The target is a PIN domain-containing protein from Bacteroides caecimuris.

Target sequence: MATLSKASVYTVAPTDSFFFDTNIWMLLFAPIANVNYHRQNIYGTLLSNIQNSNAKIKINSLVVSEFINAYLKLSFKLWQDASGNYSTEYKKDFKGTEEYLEAVEEAKDNIKVILGITQKITDGFISVNLDKIISDIIDRDFNDAYYIEMCKINKLKLVTDDSDLLSSTDDIEIITERKL

Starting minibinder sequence: MSEEEEAKERIFKRFKKKLIKVFGISEEEAEEIQKKHAGLLFPNRLQKVMEEAEEILKRRRRR

Here is the predicted structure of the unmutated complex.
């Protein structure tokens, strides 16, 4: 059974090790105007508390890949919003523009900052219960199922705002501001 | 100087350009807001700068 802890009142212990899902990194590092500033403040405060302690945040290759892809897709959406032209396509129309090249440099810079405040871990492909991860894809995204297994094996506290992860039956701790 | 710190500097400079272009504030206003929050850790620094820029726009619309 997953243990749920509320992000806004969580007290960071110096022995804690966390795993932030990609959407938390997107919330903190790619803020969107008129997005939920309340949640940004809550997870930003949690991040500041971790940075001011000896606690650690772990990151793997899947999160880096998802962040870059999500950042570039968000940049495409904002580019469409600016023009009002929603018939454009990412590969056909956006890639190769000056705006795309700038977004790539932004994503690279954000990843450099994220890597500077986290510790890399292996994906653990040999060690995770891949059969369980694959069987779970009927209910949740492959990467989300993967993150749960990584947190279980590595004794990491999963930080997320994704309601789909809150119903996990696995023996992990989930830190979230999301209500059941 | 580290690659992380150089990346932070580039992020901050790009954000200043966005403040001017998207929010329509002056370069001097953008610099003042960013200096006001310079003591905050990343990414809270960017968040507070954006909130203040939006407050400036709200005040202008009410006039």
């Amino acid at each position: 059974m997953a243990t749920l802890s509320k992000a806004s009142v969580y007290t960071v212990a110096p022995t804690d090790s966390f795993f932030f899902d990609t959407n938390i990194w997107m919330l903190l590092f790619a803020p969107i105007a008129n997005v939920n500033y309340h949640r940004q403040n809550i997870y930003g405060t949690l991040l500041s508390n971790i940075q001011n302690s000896n606690a650690k945040i772990k990151i793997n290759s899947l999160v880096v890949s998802e962040f870059i892809n999500a950042y570039l897709k968000l940049s495409f959406k904002l580019w469409q919003d600016a023009s009002g032209n929603y018939s454009t396509e990412y590969k056909k129309d956006f890639k190769g523009t000056e705006e795309y090249l700038e977004a790539v440099e932004e994503a690279k810079d954000n990843i450099k900052v994220i890597l500077g405040i986290t510790q890399k871990i292996t994906d653990g492909f040999i060690s995770v219960n891949l059969d369980k991860i694959i069987s779970d894809i009927i209910d949740r995204d492959f990467n989300d199922a993967y993150y749960i297994e990584m947190c279980k094996i590595n004794k990491l506290k999963l930080v997320t705002d994704d309601s789909d992860l809150l119903s996990s039956t696995d023996d992990i701790e989930i830190i979230t501001e999301r209500k059941l | 100087m580290s690659e992380e710190e150089e990346a932070k500097e580039r992020i901050f400079k790009r954000f200043k350009k966005k403040l001017i272009k998207v929010f329509g504030i002056s370069e001097e206003e953008a610099e003042e807001i960013q200096k006001k929050h310079a003591g905050l850790l990343f990414p809270n620094r960017l968040q507070k700068v954006m909130e203040e820029a939006e407050e400036i726009l709200k005040r202008r619309r009410r006039r």

All structures and binding outcomes here come from computation rather than from experiment.

## Variant 1: positions 10 and 54

The binder mutations R10->P/E54->W are predicted to diminish binding sharply. In the starting design, which serves as the first reference, R10 in helix 1 forms a salt bridge with target D109, while lying near the like charge of target K112. E54 in helix 3 rests against target Y37 and hydrogen bonds to it. The variant cannot be placed reliably on the target. Proline removes a charge and tends to disrupt a helix, and tryptophan replaces a hydrogen-bond acceptor with a bulky ring, so either could be responsible.

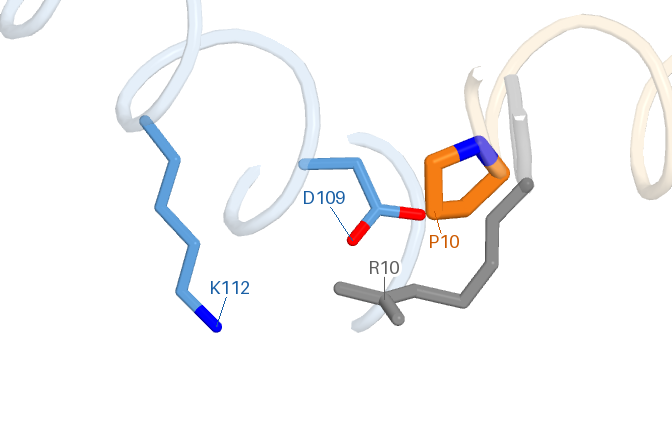
R10->P near target D109 and K112, with the old side chain in gray, the new one in orange and target residues in blue. The close-ups each come from a single predicted structure, whose polar contacts are dashed; a bond that most other predictions lack is treated as absent in the text.

## Variant 2: position 54

With E54->D alone, the design is expected to be a much stronger binder. Aspartate keeps both the packing and the hydrogen bond with target Y37, using a side chain one methylene shorter. The new contacts arise in helix 1, where binder F15 meets target P31, binder V22 meets target I32, and binder K18 hydrogen bonds to target Y71. A plausible reading is that the shorter link to Y37 lets the whole binder settle more closely. This variant becomes the reference.

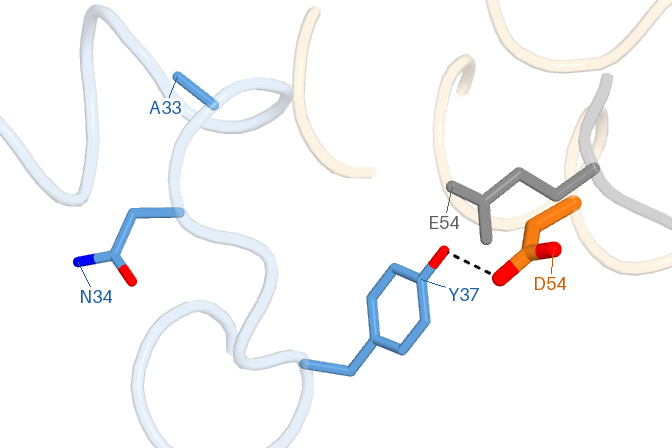
E54->D beside target A33, N34 and Y37.

## Variant 3: position 19

L19->E is far less likely to bind, by the model. Binder L19, in helix 1, only grazes target I32, yet with glutamate there the complex has no dependable arrangement. The leucine may matter mainly to the binder's own hydrophobic packing, or a carboxylate may be costly so near a nonpolar patch. D54 remains the only mutation retained.

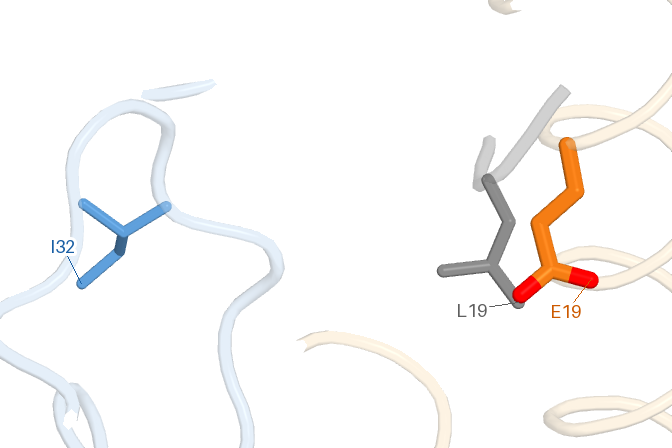
L19->E near target I32.

## Variant 4: position 7

The calculation strongly disfavors A7->K. The small binder alanine in helix 1 lies against target D109 and K112, and the lysine variant yields no trustworthy docking. Although lysine could in principle pair with D109, it probably lacks room where the helices meet, and it would bring another positive charge toward K112. Alanine stays.

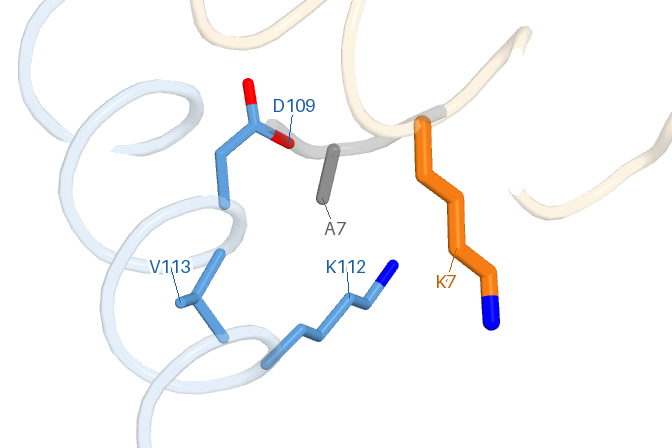
A7->K facing target D109, K112 and V113.

## Variant 5: positions 42 and 44

The pair F42->W/N44->Q is markedly inferior by the score. Binder F42, in the loop before helix 3, touches target V113 and makes a backbone hydrogen bond to target Q51. Tryptophan preserves both and also reaches target F29. In helix 3, binder N44 merely brushes target S48, whereas glutamine hydrogen bonds to target T45 and S48.

Against these local gains, binder K18 loses its hydrogen bond to target Y71. The larger ring may shift the binder, or the new polar bonds may fail to repay the cost of shedding water, but the two effects cannot be separated here. Neither mutation is kept.

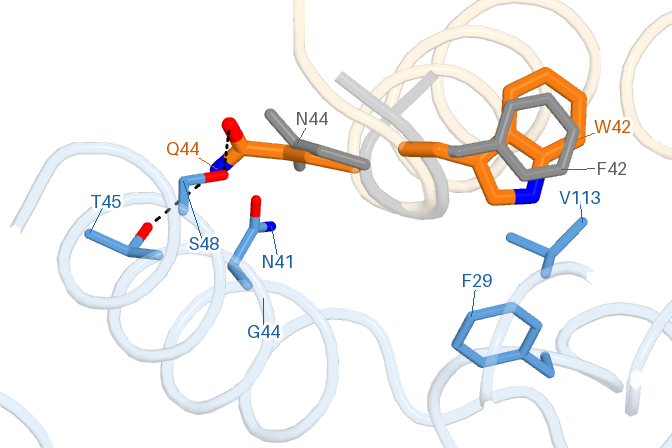
F42->W/N44->Q among target F29, N41, G44, T45, S48 and V113.

## Variant 6: positions 14 and 15

R14->N/F15->M is expected to give a much weaker binder. In helix 1, R14 lies along target E106 and forms a salt bridge with target D109, while F15 covers target P31 and I32. The short, neutral asparagine scarcely reaches E106, and methionine finds no stable partner. Elsewhere binder F42 gains target F29, but the contacts of binder K18 with target Y71, V22 with target I32 and L41 with target Q51 disappear. Giving up an ion pair and an aromatic contact together probably loosens the helix, in unknown proportions. The reference is unchanged.

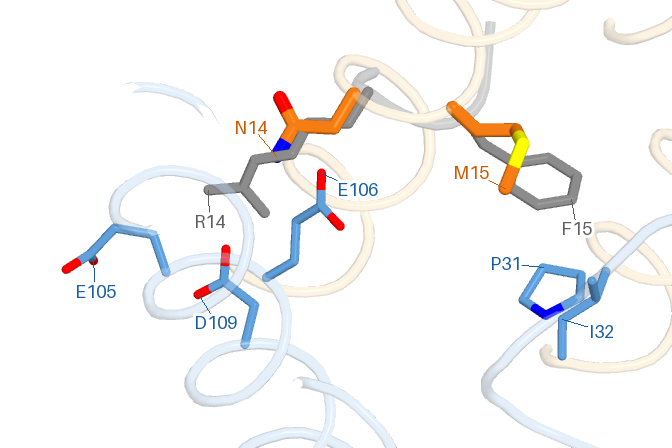
R14->N/F15->M opposite target P31, I32, E105, E106 and D109.

## Variant 7: position 41

The loop mutation L41->F is predicted to diminish binding. Binder L41 rests on target Q51, and phenylalanine extends this contact to target S48. Binder F42, N44 and L46 also pick up target F29, G44 and P31, respectively. However, the hydrogen bonds from the binder F42 backbone to target Q51 and from binder K18 to target Y71 are lost. The ring seems to reposition the loop, trading directional bonds for packing of less value. Leucine is retained.

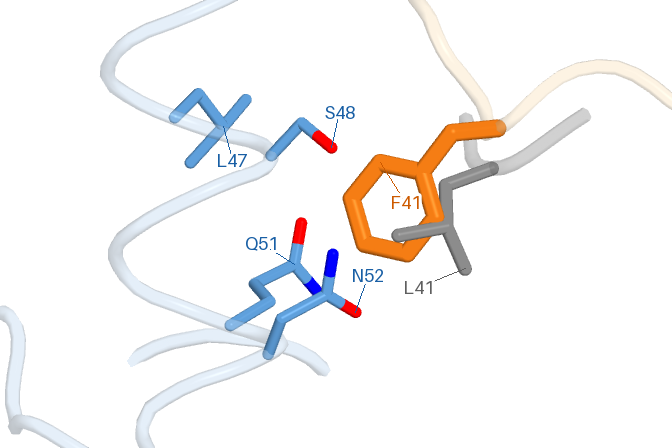
L41->F beside target L47, S48, Q51 and N52.

## Variant 8: position 43

P43->A makes the design less likely to bind, by the model. At the start of helix 3, the binder's proline ring sits in a hydrophobic patch formed by target L28, F29 and L47. Alanine only skims L28 and L47, and the neighboring backbone hydrogen bond from binder F42 to target Q51 vanishes. New contacts of binder R14 with target E105 and binder F42 with target F29 do not appear to compensate. Proline, which stays, likely both fills the patch and steadies the turn.

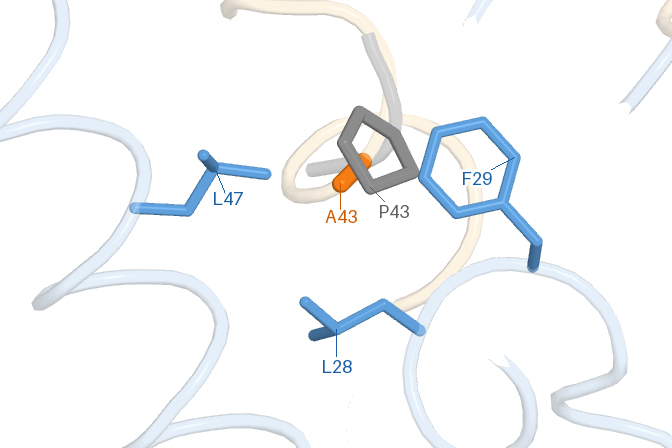
P43->A against target L28, F29 and L47.

## Variant 9: positions 22 and 44

The calculation favors V22->K/N44->L. In helix 1, lysine maintains the contact that valine made with target I32, presumably through its hydrocarbon stem. In helix 3, leucine exchanges asparagine's marginal contact with target S48 for packing on target G44. Binder Q47 also comes to lie against target L28 and hydrogen bonds to its backbone.

Glycine leaves an open spot on a helix surface that a nonpolar side chain can cover, which may explain the gain, although K22 could contribute as well. Both mutations join D54 in the new reference.

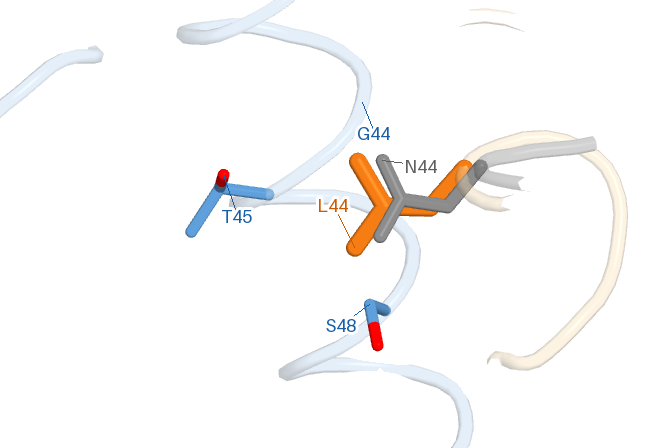
N44->L facing target G44, T45 and S48.

## Variant 10: position 57

L57->G leaves predicted binding essentially unchanged. Neither residue at this helix 3 position has a lasting contact with the target. Binder F42 gains target F29 and binder L44 gains target T45, without evident benefit. Glycine usually destabilizes helices, so tolerance at the interface says little about the binder's own stability. The reference keeps leucine.

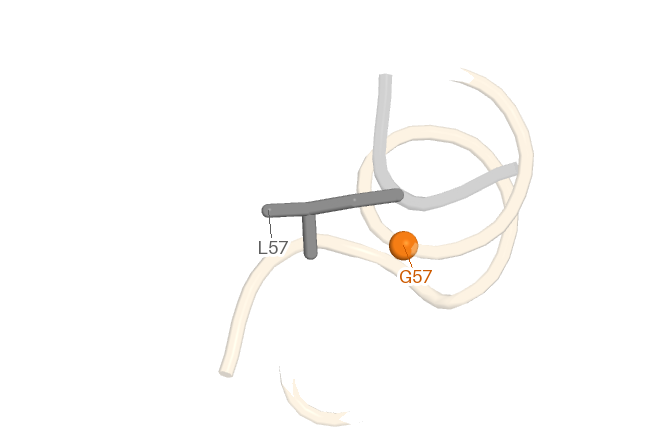
L57->G, with no target residue near enough to be shown.

## Variant 11: position 18

The charge-conserving K18->R is inferior by the score. In the current reference, binder K18 in helix 1 both packs against target I32 and forms a salt bridge with target E106. Arginine preserves the salt bridge but leaves I32, while binder F42 picks up target F29. Charge alone appears insufficient: the slimmer lysine may fit better between the nonpolar and acidic partners. It is retained.

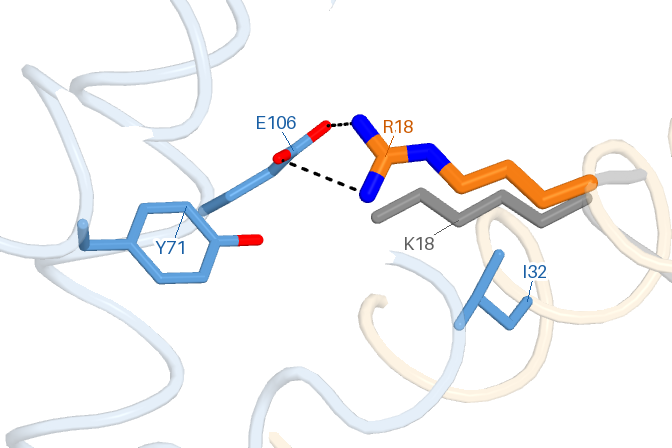
K18->R among target I32, Y71 and E106.

## Variant 12: position 58

By the model, K58->E is about as likely to bind as the reference. Neither side chain, late in helix 3, engages the target consistently, and no contacts change elsewhere. This probably explains why even a charge reversal passes unnoticed. The mutation is not carried forward.

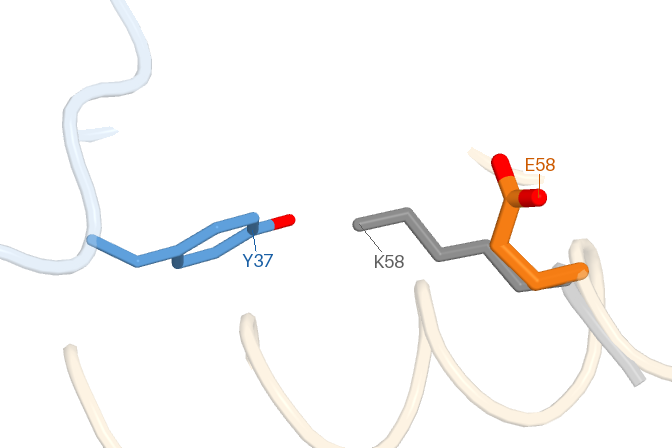
K58->E with target Y37 nearby.

## Variant 13: position 46

L46->Y is predicted to cause a large drop in binding. Binder L46 in helix 3 lightly touches target L28 and P31, and tyrosine packs more fully, on target F29 and P31. At the same time, binder F15 loses target P31, and binder Q47 loses both its packing and its hydrogen bond with target L28. The ring appears to act as a wedge, making contacts at its neighbors' expense. Leucine stays.

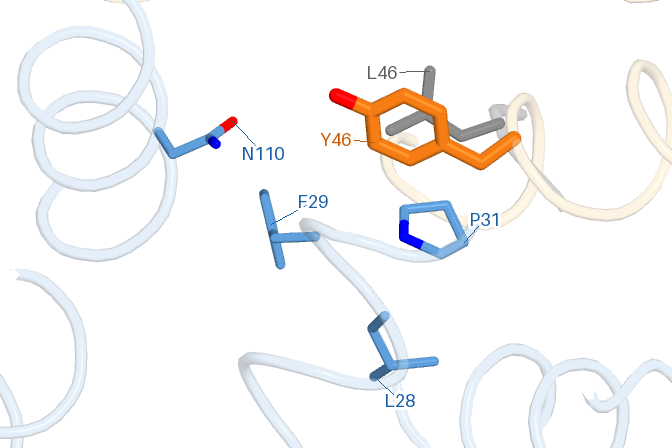
L46->Y near target L28, F29, P31 and N110.

## Variant 14: position 42

F42->Y is heavily disfavored by the calculation. The binder's tyrosine keeps the contact with target V113 and the backbone hydrogen bond to target Q51, and adds target F29, so the contacts do not explain the decline. One possibility is that the hydroxyl is buried without a partner. Together with the tryptophan in variant 5, this suggests a site that dislikes larger, more polar rings. Phenylalanine remains in the reference.

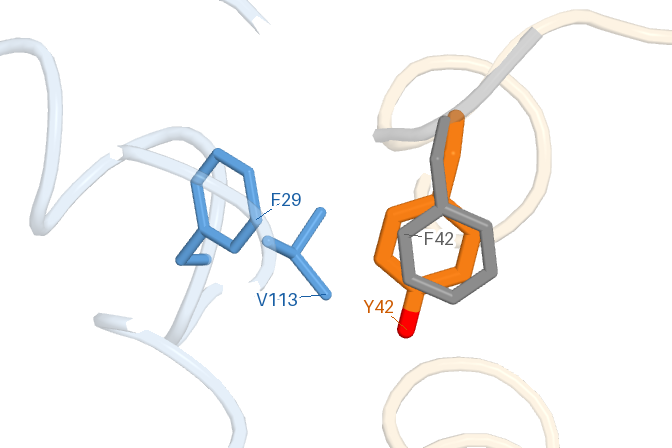
F42->Y beside target F29 and V113.

## Variant 15: positions 44 and 47

L44->Y/Q47->V, both in helix 3, is predicted to boost binding. Tyrosine still covers target G44, and it also packs against target N41 and hydrogen bonds to it. Valine keeps glutamine's contact with target Q40 but gives up the packing and hydrogen bond with target L28. Elsewhere, binder L41 gains target S48 and binder K18 leaves target I32, so that contact of K18 is evidently not essential.

Tyrosine's combination of a flat face and a polar tip may suit the G44 and N41 surface, though its effect cannot be distinguished from that of valine. This variant becomes the reference.

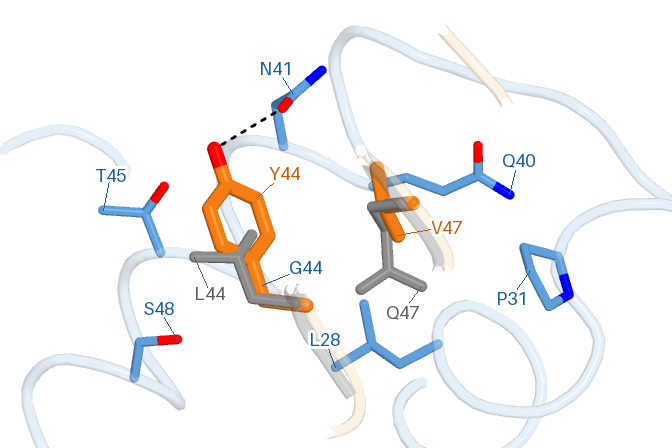
L44->Y/Q47->V opposite target L28, P31, Q40, N41, G44, T45 and S48.

## Variant 16: positions 4 and 8

E4->P/K8->M is neither superior nor inferior by the score. Near the start of helix 1, proline lies on target G116 as glutamate did, and methionine takes over lysine's contact with target V113. Binder E3 gains packing and a salt bridge with target K112, with no clear net effect. These positions seem to supply contact surface more than charge, and proline is generally easier to accommodate in a helix's first turn. The pair is not adopted.

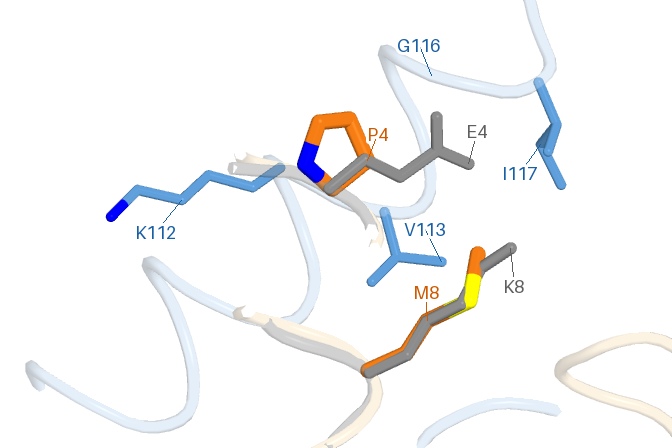
E4->P/K8->M along target K112, V113, G116 and I117.

## The resulting design

The best design is variant 15, which differs from the start by V22->K/N44->Y/Q47->V/E54->D. Its interface is modelled with confidence, and it is expected to be a much stronger binder than the starting design.

Final sequence: MSEEEEAKERIFKRFKKKLIKKFGISEEEAEEIQKKHAGLLFPYRLVKVMEEADEILKRRRRR

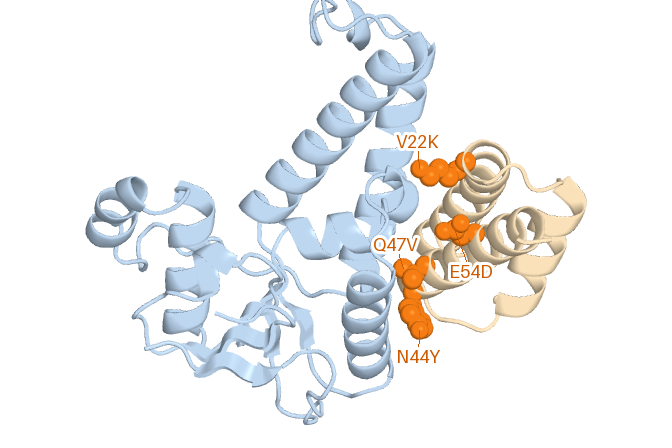
The final complex, with the target in pale blue, the binder in pale orange and the side chains that differ from the start as orange spheres.

## What the predictions favor

Along binder helix 1, the predictions favor a small residue at position 7, arginines at 10 and 14 paired with target D109, and lysine at 18 reaching target E106 and Y71. Binder F15 covers target P31 and I32, with L19 and K22 close by. The support for R10, R14, F15 and K22 comes from paired mutations only.

In the binder's loop and helix 3, the preferred set is L41 against target S48 and Q51, F42 with its backbone bonded to target Q51, and P43 on target L28, F29 and L47. Tyrosine at 44, tested together with valine at 47, covers target G44 and bonds to target N41. Binder M50 spans target P31, I32, V35 and Y37, and the short aspartate at 54, bonded to target Y37, gives the clearest predicted gain from a single mutation.

The calculations argue against lysine at binder position 7, glutamate at 19, arginine at 18, alanine at 43 and bulkier rings at 41, 42 or 46. Positions 4, 8, 57 and 58 tolerate the changes tried. Added contacts are favored mainly when the surrounding fit survives, and reaching target F29 from binder position 42 is not in itself a sign of better predicted binding.